Mutating an antibody Fv against a fungal cupin domain protein

The target was a Cupin 2 conserved barrel domain-containing protein from Dikarya, possibly one domain of it: MLINVSEFTSQSTDDQSSDSSIMSFRNEYEEQVRAWGFGRVVTWSDSPNTHYPPHSHAALTTHLIIEGSMTLWYPQEDDNQKQVYGVGSRIDVDAGRVHEVMIGGSGCTMVIGE

The starting antibody Fv was: VH: QVQLQESGPGLVKPSETLSLTCTVSGFSDGLALDHWVRQAPGKGLEWLGVISPSGRTDYNTPFTSRLTISVDTSKNQFSLKLSSVTAADTAVYYCARLDFNGNLHWGQGTLVTVSS VL: EIVLTQSPDFQSVTPKEKVTITCRASQSVDEVLHWYQQKPDQSPKLLIKHASNLQSGIPSRFSGSGSGTDFTLTINSLEAEDAATYYCQQTLSIRLTFGQGTKLEIK

Predicted structure:
């Protein structure tokens, strides 16, 4: 299933996990993505090893990783090398650009802007 | 290019407060997570904590009672205060910035000696 | 807390030999494990990013492998300037952790 900001279904607003350091920085990461000029901003968590087959989005999207890892590549382009991204990484995907994603074995939490 | 430089007194007396400043210069692409790391002579790297531009912090557990990290965005600086120091706090102190490519940029380090 | 444990702590090595250093994580860090070289009085220098990605300007005798919990740094045909301490480090979390270090000396 491809992630689209308009299909946001997160229920994490009341997360009381002891691993709350991620959530303590969440607002600042969301403010940062808004400061970059994205109007729709959501925090999204993917389950371990989730695979997103080749897909695209109608608008420029940004992904700021705040926990975990993901691998992203452009399977239909000549330069189709897989790139691994961890915490702190911003990944921008241009509107219409076909990409493929594999979520790391520990999951991935990111702030997505569109 | 981002450059980080530590500054502060190189000698601190036992029981006093160790105080260091990191000055950041060069291009920066927004929210920066700024870290302090130290290394005692002959020992490994030890993460102390992290601060965001708004001043939110997360500290390594052994230091939560003694460590304060702060930021002054008007001077492009962030700082470290470690209270009640002992000889065990003698170390090279590094500041570092995690950029949005996932790269950690290090300062050159400054030795702080805790001695009478 | 993600604990990184390196092996060996210390190794004395003859030039031209192959060196293998391991890093074991207490939980999976996926592929977001990095290797640094540190020479005396210098800041750590990134060699390998994301387990196997050799950084620009680093000699090809360095390579890395692994994923999950078990990682290896390999130096083929060790040279004298490779005498240093090597650290693994993870970025699965904003709370950084480092391996305890592996010191290499030249015989």
């Amino acid at each position: 299933m491809l992630i689209n900001v308009s299909e946001f279904t997160s229920q994490s607003t009341d997360d009381q996990s002891s691993d709350s350091s991620i959530m303590s920085f969440r607002n600042e990461y969301e403010e940062q993505v808004r400061a970059w000029g994205f109007g729709r901003v959501v925090t999204w968590s993917d389950s371990p090893n989730t695979h997103y087959p080749p897909h695209s989005h109608a608008a420029l999207t940004t992904h700021l990783i705040i926990e975990g890892s993901m691998t992203l590549w452009y399977p239909q382009e000549d330069d189709n090398q897989k790139q691994v991204y961890g915490v702190g990484s911003r990944i921008d995907v241009d509107a219409g650009r076909v990409h493929e994603v594999m979520i790391g074995g520990s999951g991935c939490t990111m702030v997505i802007g569109e | 290019q981002v450059q980080l430089q530590e500054s502060g007194p190189g000698l601190v007396k036992p029981s006093e407060t160790l105080s260091l400043t990191c000055t950041v210069s060069g291009f920066s692409d927004g929210l920066a997570l700024d870290h302090w790391v130290r290394q005692a002579p002959g020992k490994g790297l030890e993460w102390l904590g992290v601060i965001s531009p708004s001043g939110r912090t997360d500290y390594n557990t052994p230091f939560t009672s003694r460590l304060t990290i702060s930021v002054d965005t008007s001077k492009n600086q962030f700082s470290l205060k470690l209270s009640s120091v002992t000889a065990a706090d003698t170390a090279v102190y590094y500041c570092a910035r995690l950029d949005f490519n996932g790269n950690l940029h290090w300062g050159q380090g400054t030795l702080v000696t805790v001695s009478s | 807390e993600i604990v990184l444990t390196q092996s060996p702590d210390f190794q004395s090595v003859t030039p031209k030999e192959k060196v293998t250093i391991t890093c074991r994580a207490s939980q999976s860090v996926d592929e977001v494990l990095h290797w640094y070289q540190q020479k005396p009085d210098q800041s750590p220098k990134l060699l390998i990013k994301h387990a196997s990605n050799l950084q620009s300007g680093i000699p090809s005798r360095f390579s890395g492998s692994g994923s999950g919990t078990d990682f290896t740094l390999t130096i083929n045909s060790l040279e004298a300037e490779d005498a240093a301490t090597y650290y693994c480090q993870q970025t699965l979390s904003i709370r950084l952790t480092f391996g305890q270090g592996t010191k290499l000396e030249i015989k």

Residues are numbered sequentially along each chain, not by an antibody scheme. The heavy chain met a helical patch of the target, including F25, E28, Y29, Q32 and W36, and reached strand residues L64 and R90. The light chain covered target V84 and the loops at G68 to S69 and G104 to S106. Both chains contacted target V87.

All structures and outcomes here are computed predictions, with no experiment behind them. Each variant was compared with the parent, meaning the best design up to that point.

Light D30->Y was strongly disfavored by the calculation. This CDR-L1 aspartate had hydrogen-bonded to target S69 and S106 and to the backbone of G105 and S106. With tyrosine, the complex could not be modelled reliably. A compact carboxylate suits a loop rich in hydroxyls and backbone amides, and a bulky neutral ring probably could not replace it.

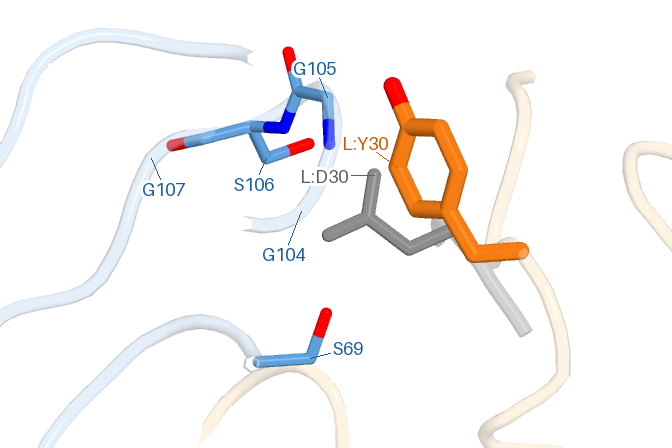
Light D30->Y is shown near target S69 and G104 to G107, with the old side chain gray, the new one orange and target residues blue. Here and below, any dashes link polar atoms that lie close in one sampled model; the description keeps to bonds found in a majority of the models.

Heavy L31->F + heavy S54->G left predicted affinity about the same, so the parent stayed. In CDR-H1, F31 added packing against target E28 but lost a backbone hydrogen bond to Q32. In CDR-H2, G54 kept only its backbone bond to E28, and elsewhere heavy F100 lost contact with Q32. Gains and losses may have cancelled.

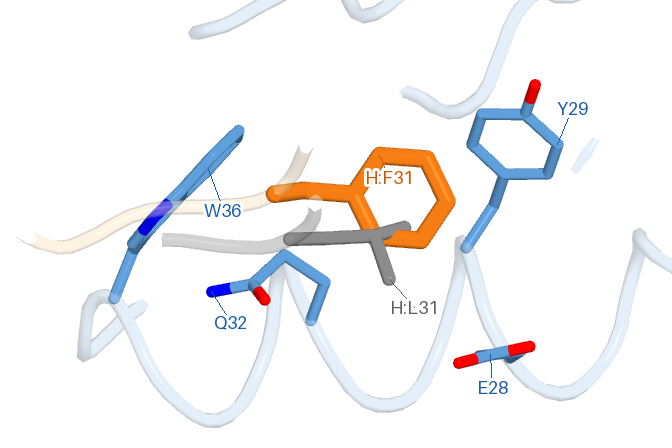
Heavy L31->F is shown with target E28, Y29, Q32 and W36.

Light H50->T + light S93->G was expected to enhance affinity, and both mutations entered the parent. In CDR-L2, T50 still rested against target V84 but lacked the histidine's hydrogen bond to its backbone. In CDR-L3, serine had grazed target E67 and V87, whereas glycine grazed only V87. A few contacts elsewhere also disappeared, so the contacts did not explain the gain.

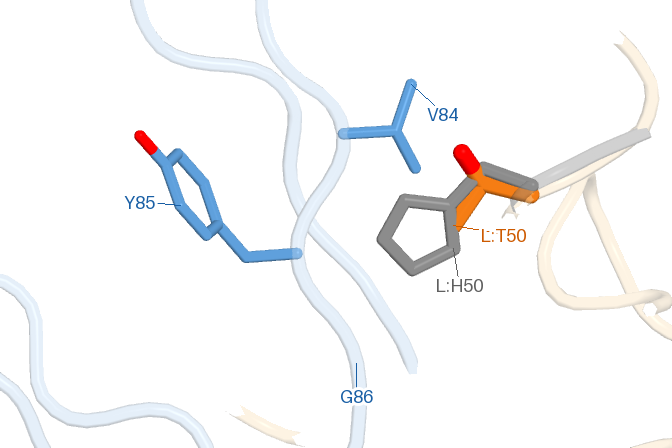
Light H50->T is shown with target V84, Y85 and G86.

For the reversion light G93->S, the predicted effect was negative, and glycine was retained. Either residue only brushed target V87, and serine even restored packing between light V32 and target S69. This pointed to G93 as a contributor to the earlier gain, perhaps because glycine allows a backbone shape that suits CDR-L3.

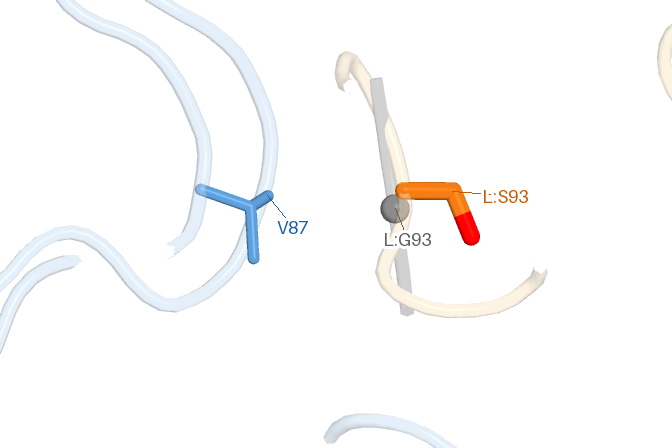
Light G93->S is shown beside target V87.

Light D30->H was expected to reduce affinity sharply. Histidine touched only target G104, and the aspartate's hydrogen bonds to S69, G105 and S106 were gone. Polarity alone seemed insufficient here, since the ring has neither the shape nor the charge of a carboxylate.

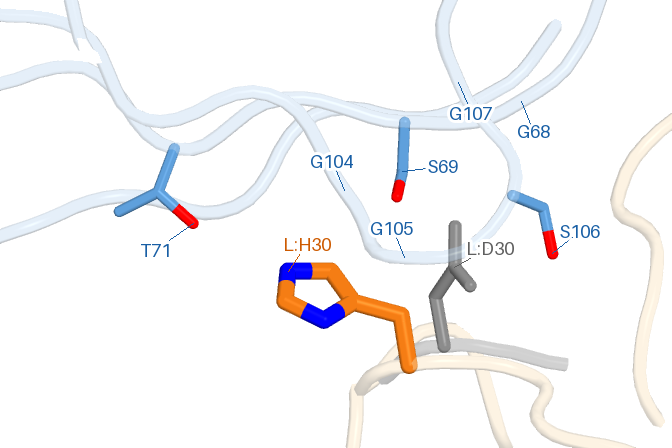
Light D30->H is shown with the target loops around S69 and G105.

The calculation heavily disfavored light L92->Y. Like leucine, tyrosine at this CDR-L3 position lay against target G68 and S106 and made a backbone-to-backbone hydrogen bond with G68. It even added a bond to the S106 backbone, while several heavy chain contacts shifted. The contacts gave no clear cause, though the larger ring may have changed how the Fv sat.

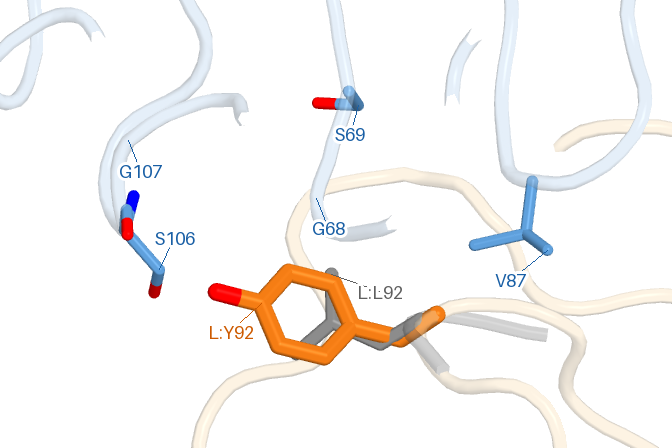
Light L92->Y is shown with target G68, S69, V87, S106 and G107.

Heavy F100->W was expected to hurt. The CDR-H3 phenylalanine had nestled against target Q32, W36 and L64, its backbone hydrogen-bonded to that of R90. Tryptophan preserved all of this and also reached Y29. The extra contact did not help, possibly because the larger ring fitted this mostly hydrophobic patch with some strain.

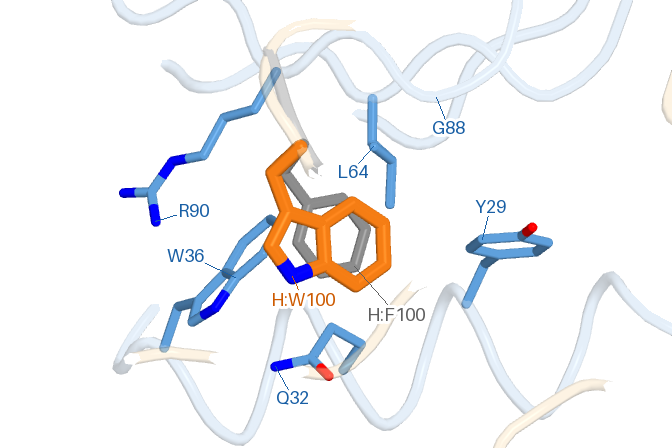
Heavy F100->W is shown among target Y29, Q32, W36, L64 and R90.

Light L92->E had a strongly negative predicted effect. Glutamate made no lasting contact, giving up the leucine's packing on target G68 and S106 and its backbone bond to G68. Light D30 also lost packing against target S69 and S106. A charged group is costly to bury and may have unsettled this part of the interface.

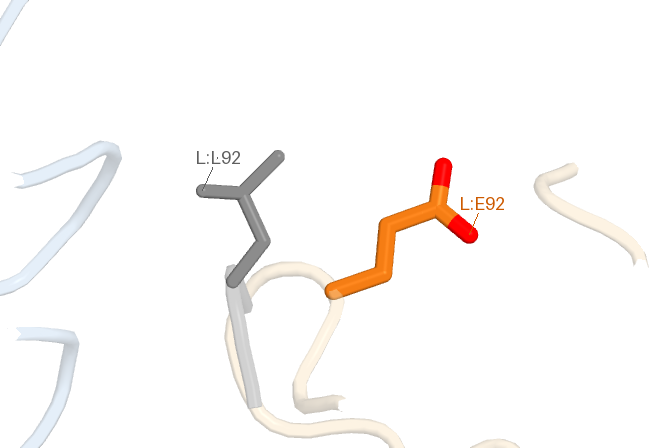
Light L92->E is shown with the old binder laid onto the new pose and no target residue near enough to draw.

Light I94->D was disfavored by the calculation. Both side chains contacted target F25 from CDR-L3, but light L92 lost its contact with target S106 in the variant. An aromatic ring was probably better matched by a hydrocarbon side chain than by a carboxylate.

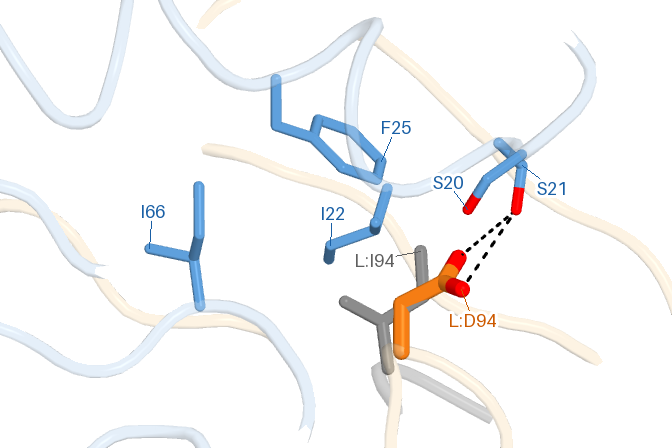
Light I94->D is shown with target S20 to I22, F25 and I66.

Heavy G102->F was expected to hurt considerably. The CDR-H3 glycine had only skimmed target V87, G88 and S89. Phenylalanine pressed against Y85 and G86 instead, while heavy F100 lost its contact with target Q32. The loop may have needed the small size or backbone freedom of glycine.

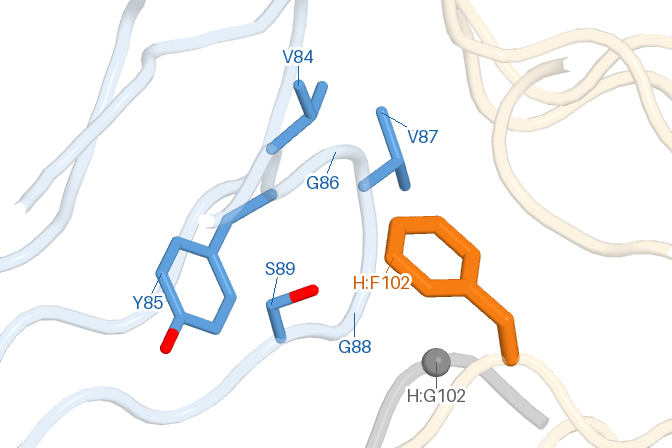
Heavy G102->F is shown along target V84 to S89.

For light D30->H + light L92->I, the predicted effect was strongly negative. No reliable arrangement of the complex emerged, whereas in the parent D30 and L92 had held the target loops around G68 and S106. Histidine had already been very damaging alone, so the isoleucine could not be judged.

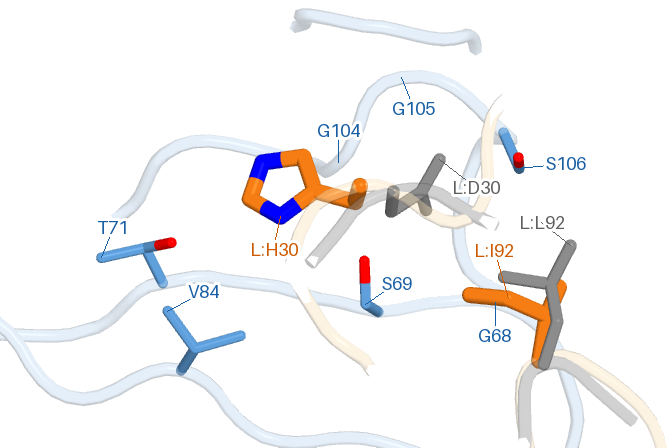
Light D30->H + light L92->I is shown with target residues including G68, S69 and G104 to S106.

Heavy D29->G was expected to reduce affinity. Neither residue made a stable target contact, although nearby heavy L31 gained contacts and heavy S54 lost packing against target E28. The effect was presumably indirect, perhaps through a loosening of CDR-H1.

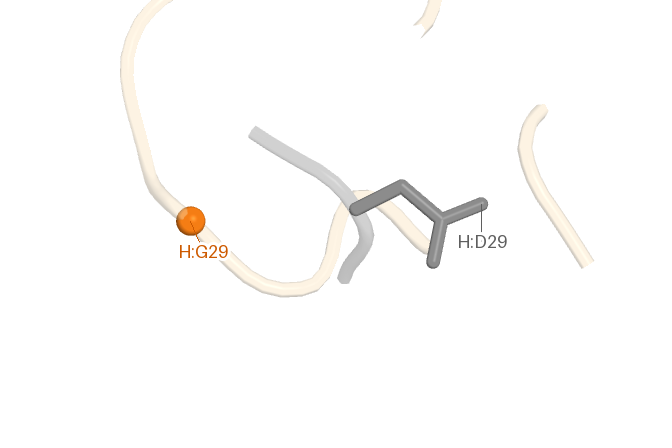
Heavy D29->G is shown with the old binder laid onto the new pose and no target residue in range.

Light T91->I made no appreciable difference to the prediction and was not kept. Both residues lay at the margin of contact with target V87. Light S28 gained a backbone hydrogen bond to target S106 while light L92 lost its packing there, possibly an even trade.

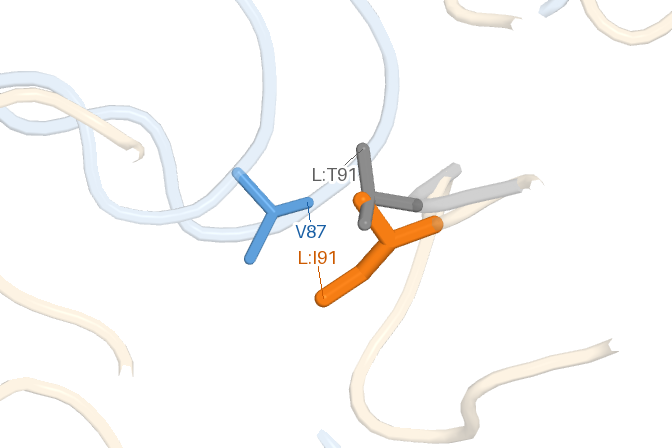
Light T91->I is shown beside target V87.

Heavy F100->V + light G93->W was strongly disfavored in the calculation. Valine retained the contact with target W36 and the backbone bond to R90 but no longer reached Q32 or L64. Tryptophan leaned on target E67, and light D30 lost packing against target S106. Either an underfilled patch or the loss of glycine could have been responsible, or both.

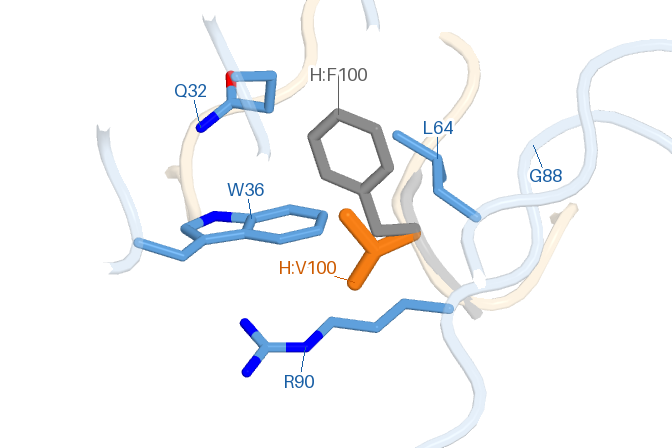
Heavy F100->V is shown with target Q32, W36, L64, G88 and R90.

Heavy S54->K was favored by the calculation and joined the parent. Lysine gave up the serine's side-chain hydrogen bond to target E28 but kept the backbone bond and the packing, and it formed a salt bridge with target E31. Its length and positive charge likely suited this acidic face of the helix.

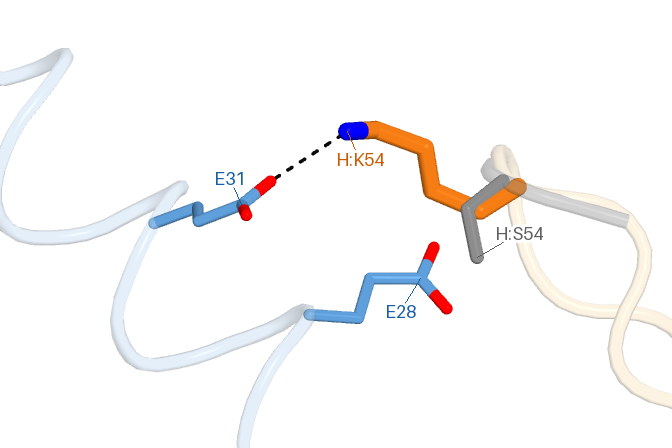
Heavy S54->K is shown with target E28 and E31.

Heavy L31->G was expected to help and was also carried forward. Although leucine had touched target Y29 and Q32 in the starting design, it had no persistent contact in this parent, and neither did glycine. Direct contacts therefore offered no explanation. Removing an idle side chain may have let CDR-H1 settle more comfortably.

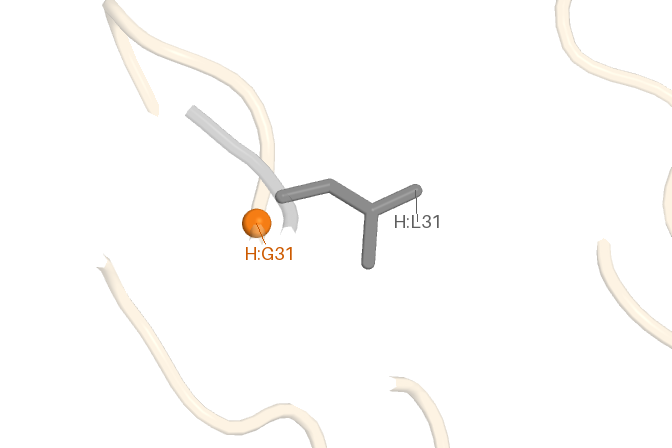
Heavy L31->G is shown with no target residue close enough to draw.

The reversion light T50->H was predicted to be about neutral, so threonine stayed. Histidine packed against target V84 as threonine had and regained the hydrogen bond to its backbone, to no evident benefit. This supported G93 as the useful half of the earlier light chain pair.

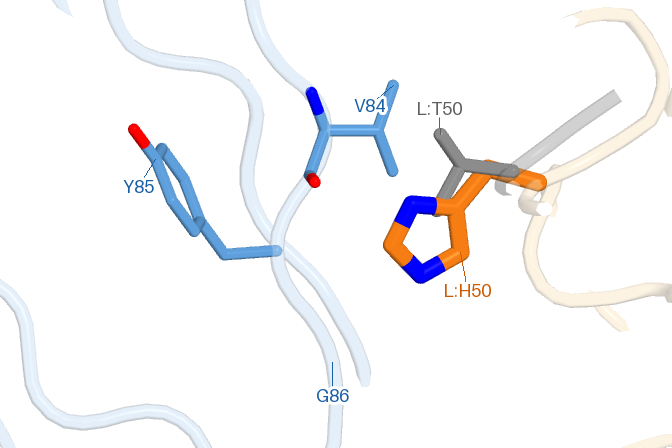
Light T50->H is shown with target V84, Y85 and G86.

The best design carried heavy L31->G + heavy S54->K + light H50->T + light S93->G, and the calculation favored it over the start by a wide margin. Its sequence was: VH: QVQLQESGPGLVKPSETLSLTCTVSGFSDGGALDHWVRQAPGKGLEWLGVISPKGRTDYNTPFTSRLTISVDTSKNQFSLKLSSVTAADTAVYYCARLDFNGNLHWGQGTLVTVSS VL: EIVLTQSPDFQSVTPKEKVTITCRASQSVDEVLHWYQQKPDQSPKLLIKTASNLQSGIPSRFSGSGSGTDFTLTINSLEAEDAATYYCQQTLGIRLTFGQGTKLEIK

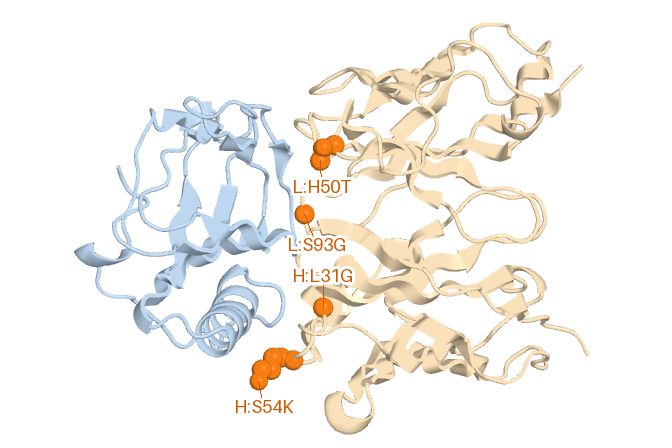
The whole final complex is shown with the target pale blue, the binder pale orange and the side chains that differ from the start as orange spheres.

Against this target, the predictions favored a light chain that held the glycine- and serine-rich loops with a compact carboxylate at D30 and an aliphatic side chain at L92, with hydrophobic I94 against target F25. On the heavy chain, they favored phenylalanine at position 100 against target Q32, W36 and L64, and a long, positive K54 beside target E28 and E31. In the confidently modelled final interface, heavy S52 and R56 also covered target F25, heavy L98 met target V87 and G88, and the backbone of heavy A32 bonded to target Y29.

Glycine was preferred at light 93, heavy 31 and heavy 102, all with little direct contact, but not in place of heavy D29. Light 50 and 91 tolerated the alternatives tried. The predictions argued against rings at light 30, light 92 and heavy 102, a larger ring at heavy 100, and acidic side chains at light 92 and 94. Several disfavored variants gained contacts, so matching size and chemistry to each patch appeared to matter more than touching more of the target.